The starting design was a 126-residue nanobody (VHH) modelled against a DUF6659 family protein from Nitrosopumilus sp. All structures and effects on binding described here were inferred by computation, and none was observed experimentally.

Target sequence: MTVLHSSNLNRLEEECNTILENDKIKFVGVINSLGNLIAGGFRKGIVQVVTDEVQKMMYMQLKLDLNMRKEYDELFGSVNYVVSNRKNADKISIPIGTYMILVITETNFDHELTIKKITSTFKPILDNYT

Starting nanobody: QVQLQESGGGLVQAGGSLTLSCAVSGLTSDNYVMGWFRQAPGKEREFVAAIRWAVGSAYYTDSVKGRFTISRDNAKNTVFLQMNSLKPEDTAVYYCAAFRSGRGYFYGSVEDVDYWGQGTQVTVSS

The two are predicted to dock like this:
Amino acid sequence: MTVLHSSNLNRLEEECNTILENDKIKFVGVINSLGNLIAGGFRKGIVQVVTDEVQKMMYMQLKLDLNMRKEYDELFGSVNYVVSNRKNADKISIPIGTYMILVITETNFDHELTIKKITSTFKPILDNYT
Amino acid sequence: QVQLQESGGGLVQAGGSLTLSCAVSGLTSDNYVMGWFRQAPGKEREFVAAIRWAVGSAYYTDSVKGRFTISRDNAKNTVFLQMNSLKPEDTAVYYCAAFRSGRGYFYGSVEDVDYWGQGTQVTVSS
Repeated sequence: MTVLHSSNLNRLEEECNTILENDKIKFVGVINSLGNLIAGGFRKGIVQVVTDEVQKMMYMQLKLDLNMRKEYDELFGSVNYVVSNRKNADKISIPIGTYMILVITETNFDHELTIKKITSTFKPILDNYT
Repeated sequence: QVQLQESGGGLVQAGGSLTLSCAVSGLTSDNYVMGWFRQAPGKEREFVAAIRWAVGSAYYTDSVKGRFTISRDNAKNTVFLQMNSLKPEDTAVYYCAAFRSGRGYFYGSVEDVDYWGQGTQVTVSS
């Protein structure tokens, strides 16, 4: 099955909004295999400074990075998540089936509980639509 | 500059159907969420439905789930609202709306809308 039902799409949006209630989280989004944002986004009030084309390229680059890491799955197991820690922000990439959950936070964010919450919330919704 | 023009409103009997259209011009990218809001007499403008222009994923307020369907046609730059099983309480002016994509949205704040249409009247008689 390649199409999410409207009730599941509503749930994805609602869960993204719930995650954004934490004011240290700047962005949470569900990104499909083509690099498109299908749910979520930035917190209200954050000014987006990159063009739409650059933003889509950034999503695709993160998707490709996750896919390239599968080369070592036989040695190390599948990837649970990737964290990019930078001076001004953290980016967390969480693969779920063919989807990626992207989270952007304040730098040095304590991410473990948030990743657990995101995985337990989004995996049941997304596993039926790979 | 994005411009929105609604059409398709009118008078319909309860249980009936209508399709609203919103002609969209001035889009420079597909990075928008398009939506419908409505305002009944004496009430505040309220969210009805939204669709992400790029992917077609949709979100609905609870009172219209299962009765209304939002869709879009990128080639014709048009957003649609198919309204079925209409009730007298659906009587309102319906507004097409646009938001830039990439924001979390839709806890009912009209202040988050970047562009509005002029509105089209839908009247559902009992």

Residues are numbered sequentially along each chain, not by an antibody scheme. In CDR1, Ser29 and Asn31 hydrogen-bonded to target Asp52, and Asp30 formed a salt bridge with target Lys56. In CDR2, Arg52 paired with target Glu13 and reached the target loop from Ile38 to Gly40, while Val55, Ser57 and Tyr59 lay against that loop or the neighbouring helix. In CDR3, Gly102 and Gly104 made backbone hydrogen bonds with target Phe42, and Tyr107 and Asp112 rested on target Asn17 and Lys44, respectively. This design was the first reference, the running best on which each trial was built and against which it was compared.

## Trial 1: Y59R and R103Y

Y59R in CDR2, together with R103Y in CDR3, was expected to reduce affinity. Tyr59 had packed on target Asn10 and Glu13, whereas Arg103 had only grazed target Gly41 and Phe42. The variant could not be placed reliably, so no new contacts were available to explain the result.

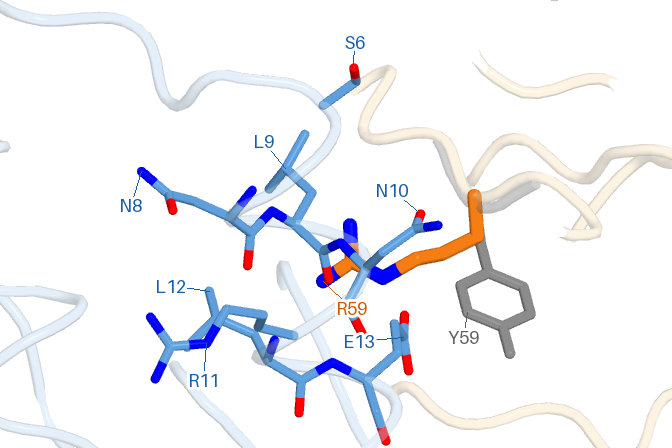
Y59R is overlaid on the earlier pose near target Leu9, Asn10 and Glu13, with the old side chain gray, the new one orange and target residues blue. Dashes in these pictures mark polar contacts in a single prediction; a bond that most other predictions lack is treated as absent in the text.

## Trial 2: S57M and R103Y

Pairing S57M in CDR2 with R103Y was predicted to destabilize the complex. Ser57 had touched target Leu9 and hydrogen-bonded to the backbone of target Ile38. Methionine lacks its hydroxyl, but with the binding mode unresolved, the cause remained open.

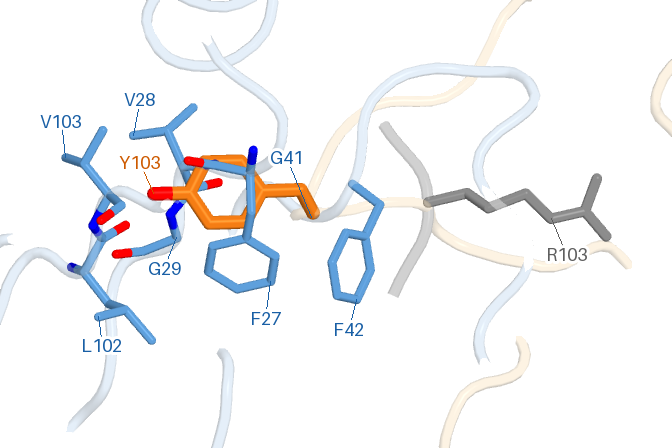
R103Y is overlaid on the earlier pose beside target Phe27, Gly41 and Phe42.

## Trial 3: G102Y and Y107N

With G102Y and Y107N, both in CDR3, predicted affinity decreased. One added a ring where the backbone bonded to target Phe42, and the other removed a ring from target Asn17. No dependable pose emerged, and the starting design remained the reference.

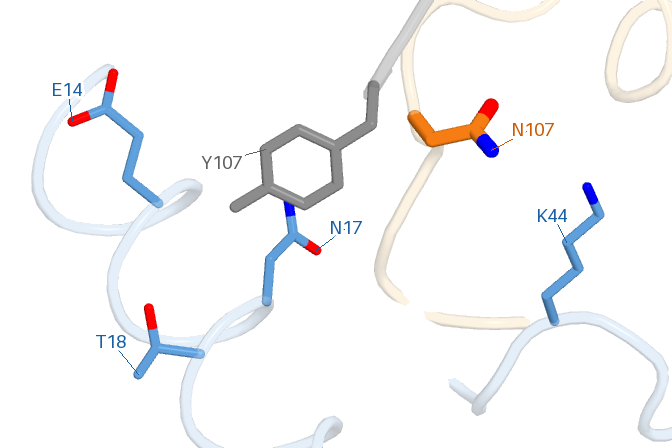
Y107N is overlaid on the earlier pose near target Glu14 and Asn17.

## Trial 4: F99R and R103Y

The CDR3 substitutions F99R and R103Y were expected to enhance affinity, and both were carried forward. Where arginine had made only glancing contact, Tyr103 packed on target Phe42 and hydrogen-bonded to the backbone of target Ile46. Tyrosine plausibly suited this loop by offering both a flat ring and a hydroxyl. Binder Asp30 lost its salt bridge. Position 99 made no stable contact before or after, but because R103Y had fared worse with other partners, an indirect contribution from Arg99 was possible.

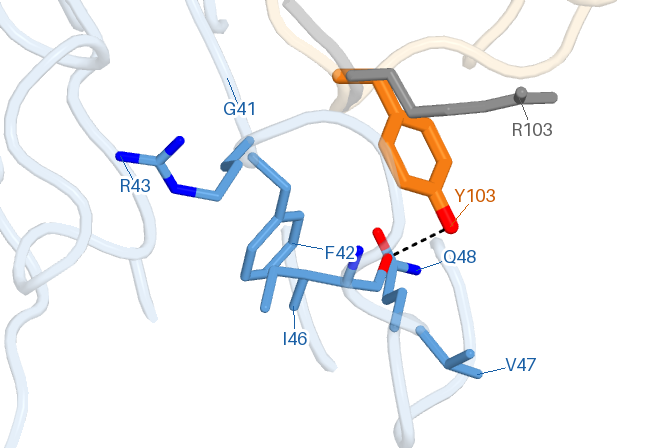
R103Y is shown against target Phe42, Arg43 and Ile46.

## Trial 5: R52Y and Y103F

R52Y and Y103F were predicted to destabilize the complex greatly. Tyrosine could not reproduce the salt bridge from Arg52 to target Glu13, and phenylalanine lacked the hydroxyl that probably bonded to target Ile46. Either loss could have mattered, and the variant's position was too uncertain to distinguish them.

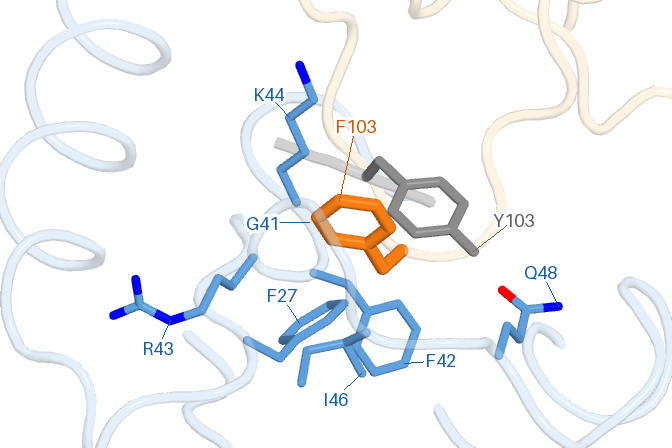
Y103F is overlaid on the earlier pose beside target Phe42 and Ile46.

## Trial 6: G102Y, G104D and Y105A

Predicted affinity fell sharply with G102Y, G104D and Y105A. Both glycines had bonded to the backbone of target Phe42, and Tyr105 had packed on target Glu13. Replacing two glycines at once may have restricted CDR3, although there was no credible pose in which to check this.

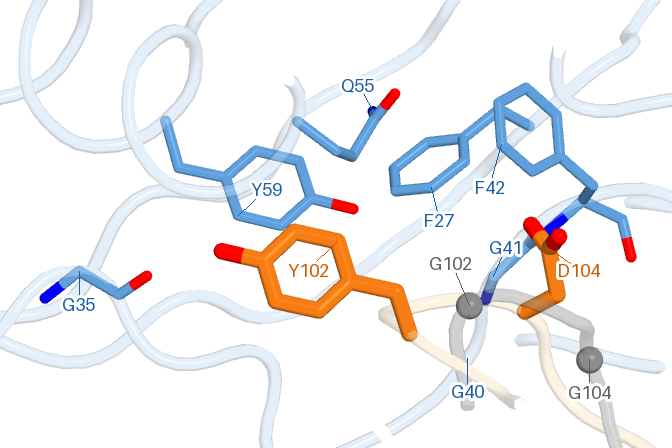
G104D and G102Y are overlaid on the earlier pose near target Gly40, Gly41 and Phe42.

## Trial 7: S57M and G102Y

Together, S57M and G102Y were predicted to stabilize the complex, and the variant became the reference. Met57 gave up serine's hydrogen bond but packed on both target Leu9 and Ile38, a nonpolar patch suited to its flexible, hydrophobic side chain. Tyr102 kept the backbone bond to target Phe42 and added packing on that residue and target Gln48. Binder Tyr103 also gained contact with target Arg43 and Lys44. Both substitutions had appeared in poorer variants, suggesting that their value depended on the surrounding sequence.

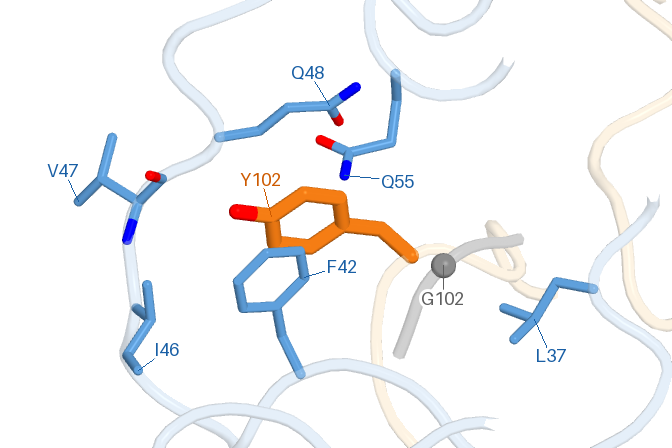
G102Y is shown beside target Phe42 and Gln48.

## Trial 8: R52K and Y102G

R52K, combined with the reversion Y102G, was expected to reduce affinity substantially. Lysine kept the positive charge but lacked the branched guanidinium group with which Arg52 could engage target Glu13 and the backbones of target Ile38 and Gly40 together. The ring at binder position 102 was also removed, and without a settled pose the two effects could not be separated.

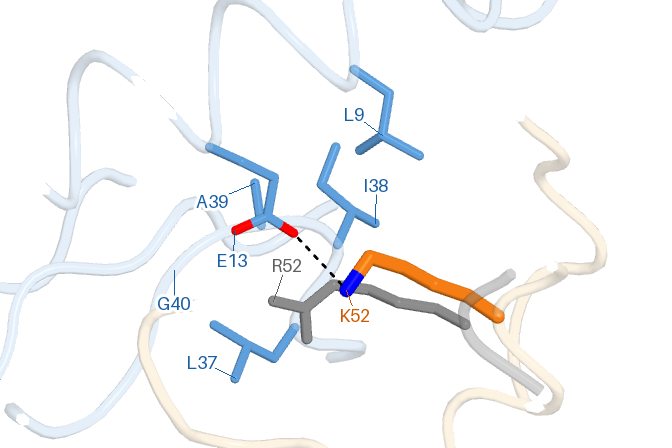
R52K is shown near target Glu13, Ile38, Ala39 and Gly40.

## Trial 9: N31Y and Y103K

A large decrease in predicted affinity followed N31Y in CDR1 and Y103K in CDR3. Asn31 had hydrogen-bonded to target Asp52, and Tyr103 had covered the target loop from Phe42 to Ile46. Lysine might be unwelcome beside target Arg43 and Lys44, but the variant's placement was too doubtful to confirm this.

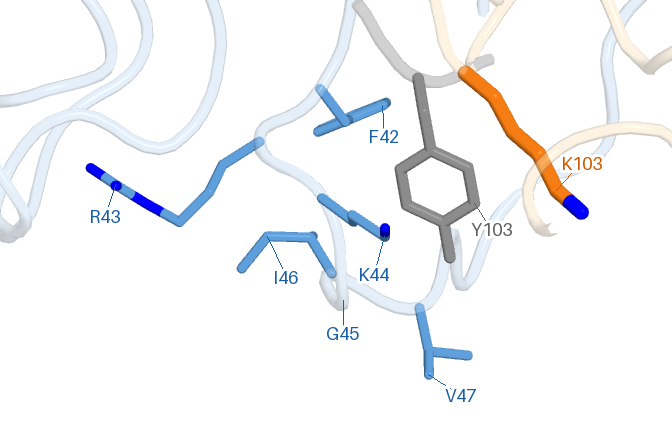
Y103K is shown near target Phe42, Arg43, Lys44 and Ile46.

## Trial 10: Y102P and Y103H

Y102P and Y103H were predicted to destabilize the complex severely. Proline has no amide hydrogen and so might disrupt the backbone pairing with target Phe42, while histidine offers less reach towards target Ile46. These remained conjectures, as no reliable pose was obtained.

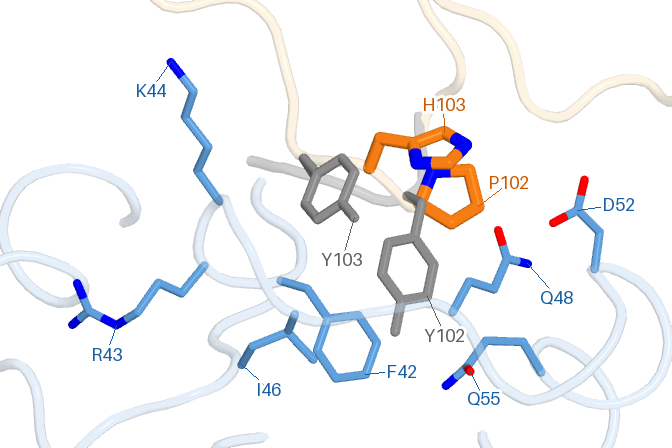
Y103H and Y102P are overlaid on the earlier pose near target Phe42, Ile46 and Gln48.

## Trial 11: Y59R, Y105S and Y107N

Y59R, Y105S and Y107N were expected to enhance affinity greatly, and all three entered the reference. Arg59 packed on target Leu9 and Glu13 and hydrogen-bonded to target Asn10. Ser105 stayed against target Glu13 but lost the backbone bond to target Asn17. That residue instead bonded to Asn107, whose tyrosine predecessor no longer made steady contact. Polar side chains thus appeared to fit this polar helix face better than the three rings had.

Elsewhere, the backbones of binder Tyr60 and Glu111 gained bonds to target Ser6 and Lys44, respectively. The gain came despite binder Arg99 approaching the like charge of target Lys44, and despite lost contacts from binder Gly104 to target Phe42 and binder Asp112 to target Lys44.

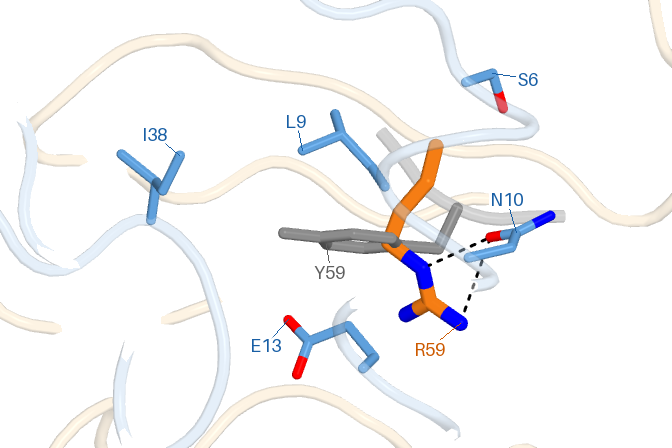
Y59R is shown against target Leu9, Asn10 and Glu13.

## Trial 12: S29D, A58P and S105D

With S29D, A58P and S105D, predicted affinity decreased markedly. Asp29 replaced a hydrogen bond to target Asp52 with a like-charge encounter, and Asp105 brought another negative charge against target Glu13. Position 58 only brushed target Ser6 and Leu9 as either residue, leaving repulsion as the likeliest explanation.

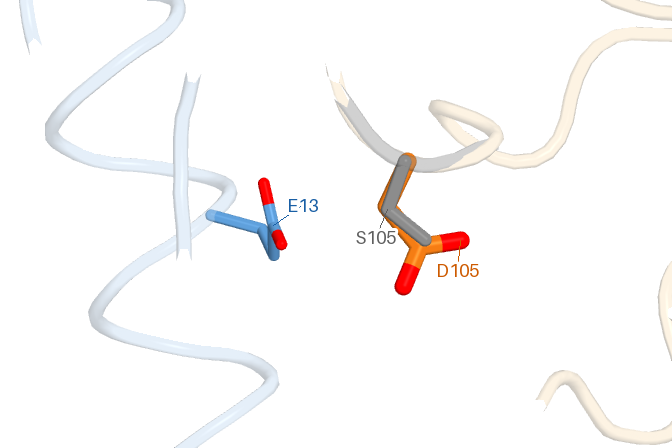
S105D is shown beside target Glu13.

## Trial 13: D30N, Y102G and S105Y

The combination of D30N, Y102G and S105Y was expected to reduce affinity considerably. Position 30 had no lasting contact in either form, and Tyr105 packed on target Glu13 as serine had. Gly102 retained the backbone bond but lost the packing on target Phe42 and Gln48, probably an important cost. Binder Arg100 also lost a hydrogen bond to target Gln48, and binder Arg59 no longer touched target Leu9.

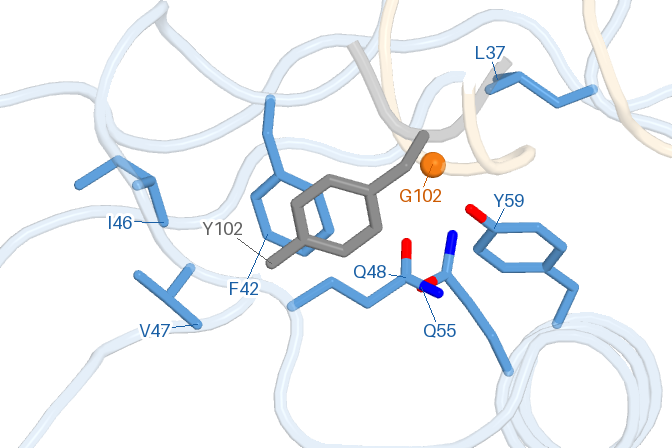
Y102G is shown beside target Phe42 and Gln48.

## Trial 14: R59Y, Y102G and S105Y

Three reversions, R59Y, Y102G and S105Y, were predicted to destabilize the complex strongly. Tyr59 packed along the target helix without arginine's hydrogen bond to Asn10, and Tyr105 lay on target Asn17 instead of Glu13. Gly102 again made only its backbone bond, and binder Arg100 again lost target Gln48. A restored salt bridge from binder Asp112 to target Lys44 apparently did not compensate.

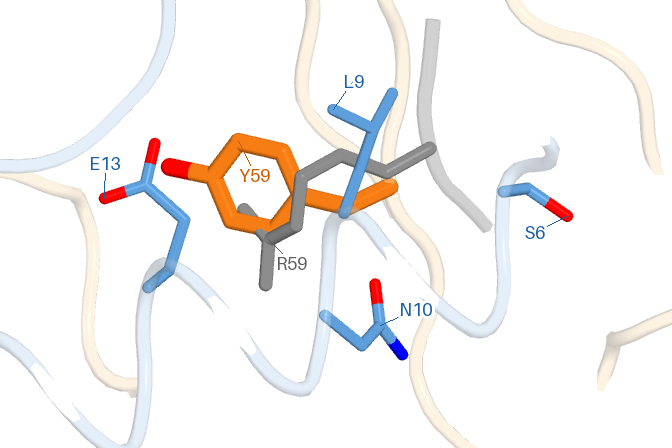
R59Y is shown against target Leu9, Asn10 and Glu13.

## Trial 15: R52N, Y102F and N107L

Predicted affinity dropped steeply with R52N, Y102F and N107L. Asparagine could not form the salt bridge to target Glu13, leucine could not hydrogen-bond to target Asn17, and Phe102 lacked tyrosine's hydroxyl. As with the other replacements of Arg52, the pose was unresolved, which suggested an anchoring role for that residue without isolating it.

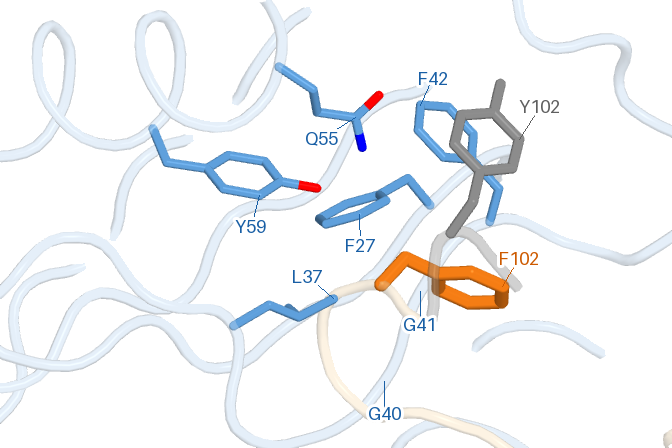
Y102F is overlaid on the earlier pose near target Leu37, Phe42 and Gln55.

## Trial 16: R59N and Y103K

R59N and Y103K were expected to cause a large reduction in affinity. The shorter Asn59 touched target Leu9 and Asn10 but lost the hydrogen bond and the contact with target Glu13. Lys103 made no persistent contact, consistent with a flexible cation fitting poorly where a ring had covered target Phe42, Arg43 and Lys44. Binder Met57 and Tyr60 also lost contacts with target Leu4 and Ser6, respectively.

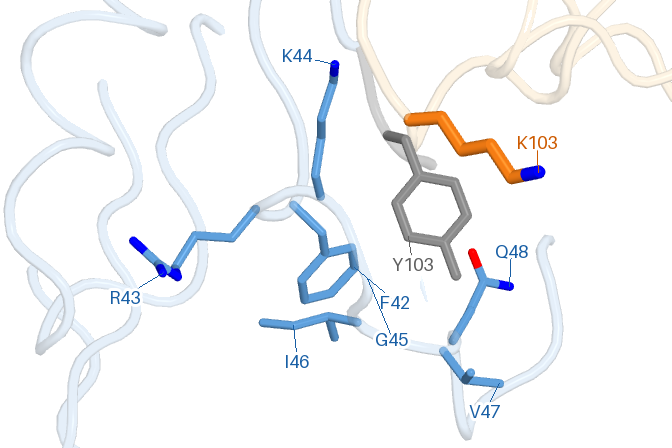
Y103K is shown near target Phe42, Arg43 and Lys44.

## Trial 17: Y103P and S105G

Y103P and S105G were predicted to destabilize the complex substantially. Pro103 gave up tyrosine's packing and hydrogen bond for faint contacts around target Glu13, Asn17 and Phe42, while Gly105 lost hold of target Glu13. Binder Tyr102 also stopped packing on target Phe42 and Gln48, suggesting that CDR3 had shifted. Binder Asp30 regained its salt bridge to target Lys56, apparently to little benefit.

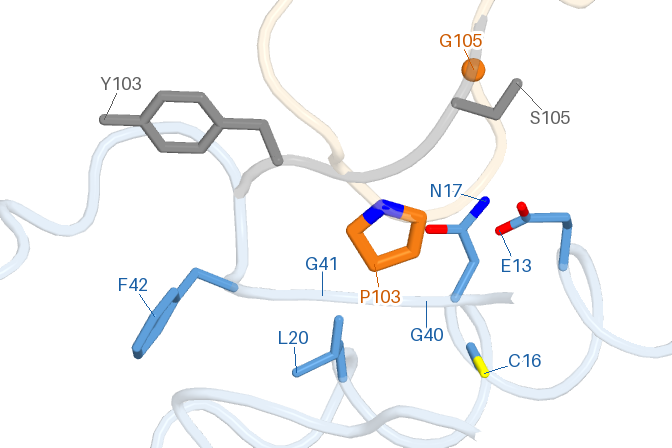
Y103P and S105G are shown with the old binder overlaid on the new pose, near target Glu13, Asn17 and Phe42.

## The final design and the target's preferences

The best design was that of trial 11, carrying S57M, Y59R, F99R, G102Y, R103Y, Y105S and Y107N. Its predicted affinity was far higher than that of the starting design, although its modelled interface was only moderately certain.

Final nanobody: QVQLQESGGGLVQAGGSLTLSCAVSGLTSDNYVMGWFRQAPGKEREFVAAIRWAVGMARYTDSVKGRFTISRDNAKNTVFLQMNSLKPEDTAVYYCAARRSYYGSFNGSVEDVDYWGQGTQVTVSS

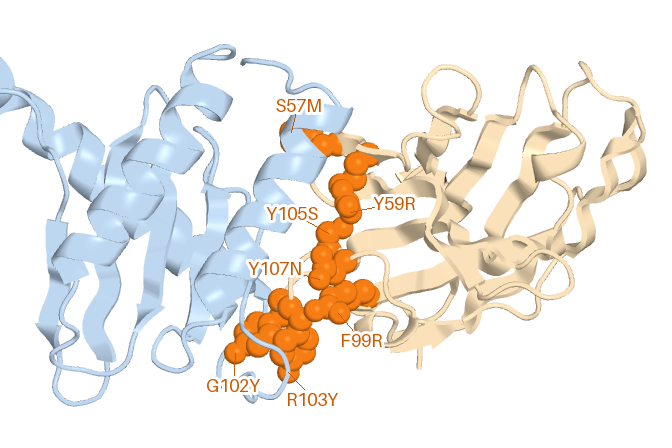
The final complex is shown with the target pale blue, the binder pale orange and the side chains that differ from the start as orange spheres.

Because every trial combined substitutions, preferences at single positions remained inferences. Along the target helix from Ser6 to Asn17, the predictions favored arginine at binder position 52 to link Glu13 with the adjacent loop backbone, another arginine at 59 to reach Asn10, a small neutral residue at 105, and asparagine at 107 to bond with Asn17. They favored hydrophobic methionine at binder position 57, against target Leu4, Leu9 and Ile38. On the target loop from Phe42 to Gln48, they favored tyrosines at binder positions 102 and 103, combining ring packing with hydrogen bonds to the target backbone. Neutral polar residues at binder positions 29 and 31 were retained opposite target Asp52.

The predictions argued against replacing binder Arg52, even with lysine, against removing either of these tyrosines or introducing proline there, and against placing acidic side chains next to target Glu13 or Asp52.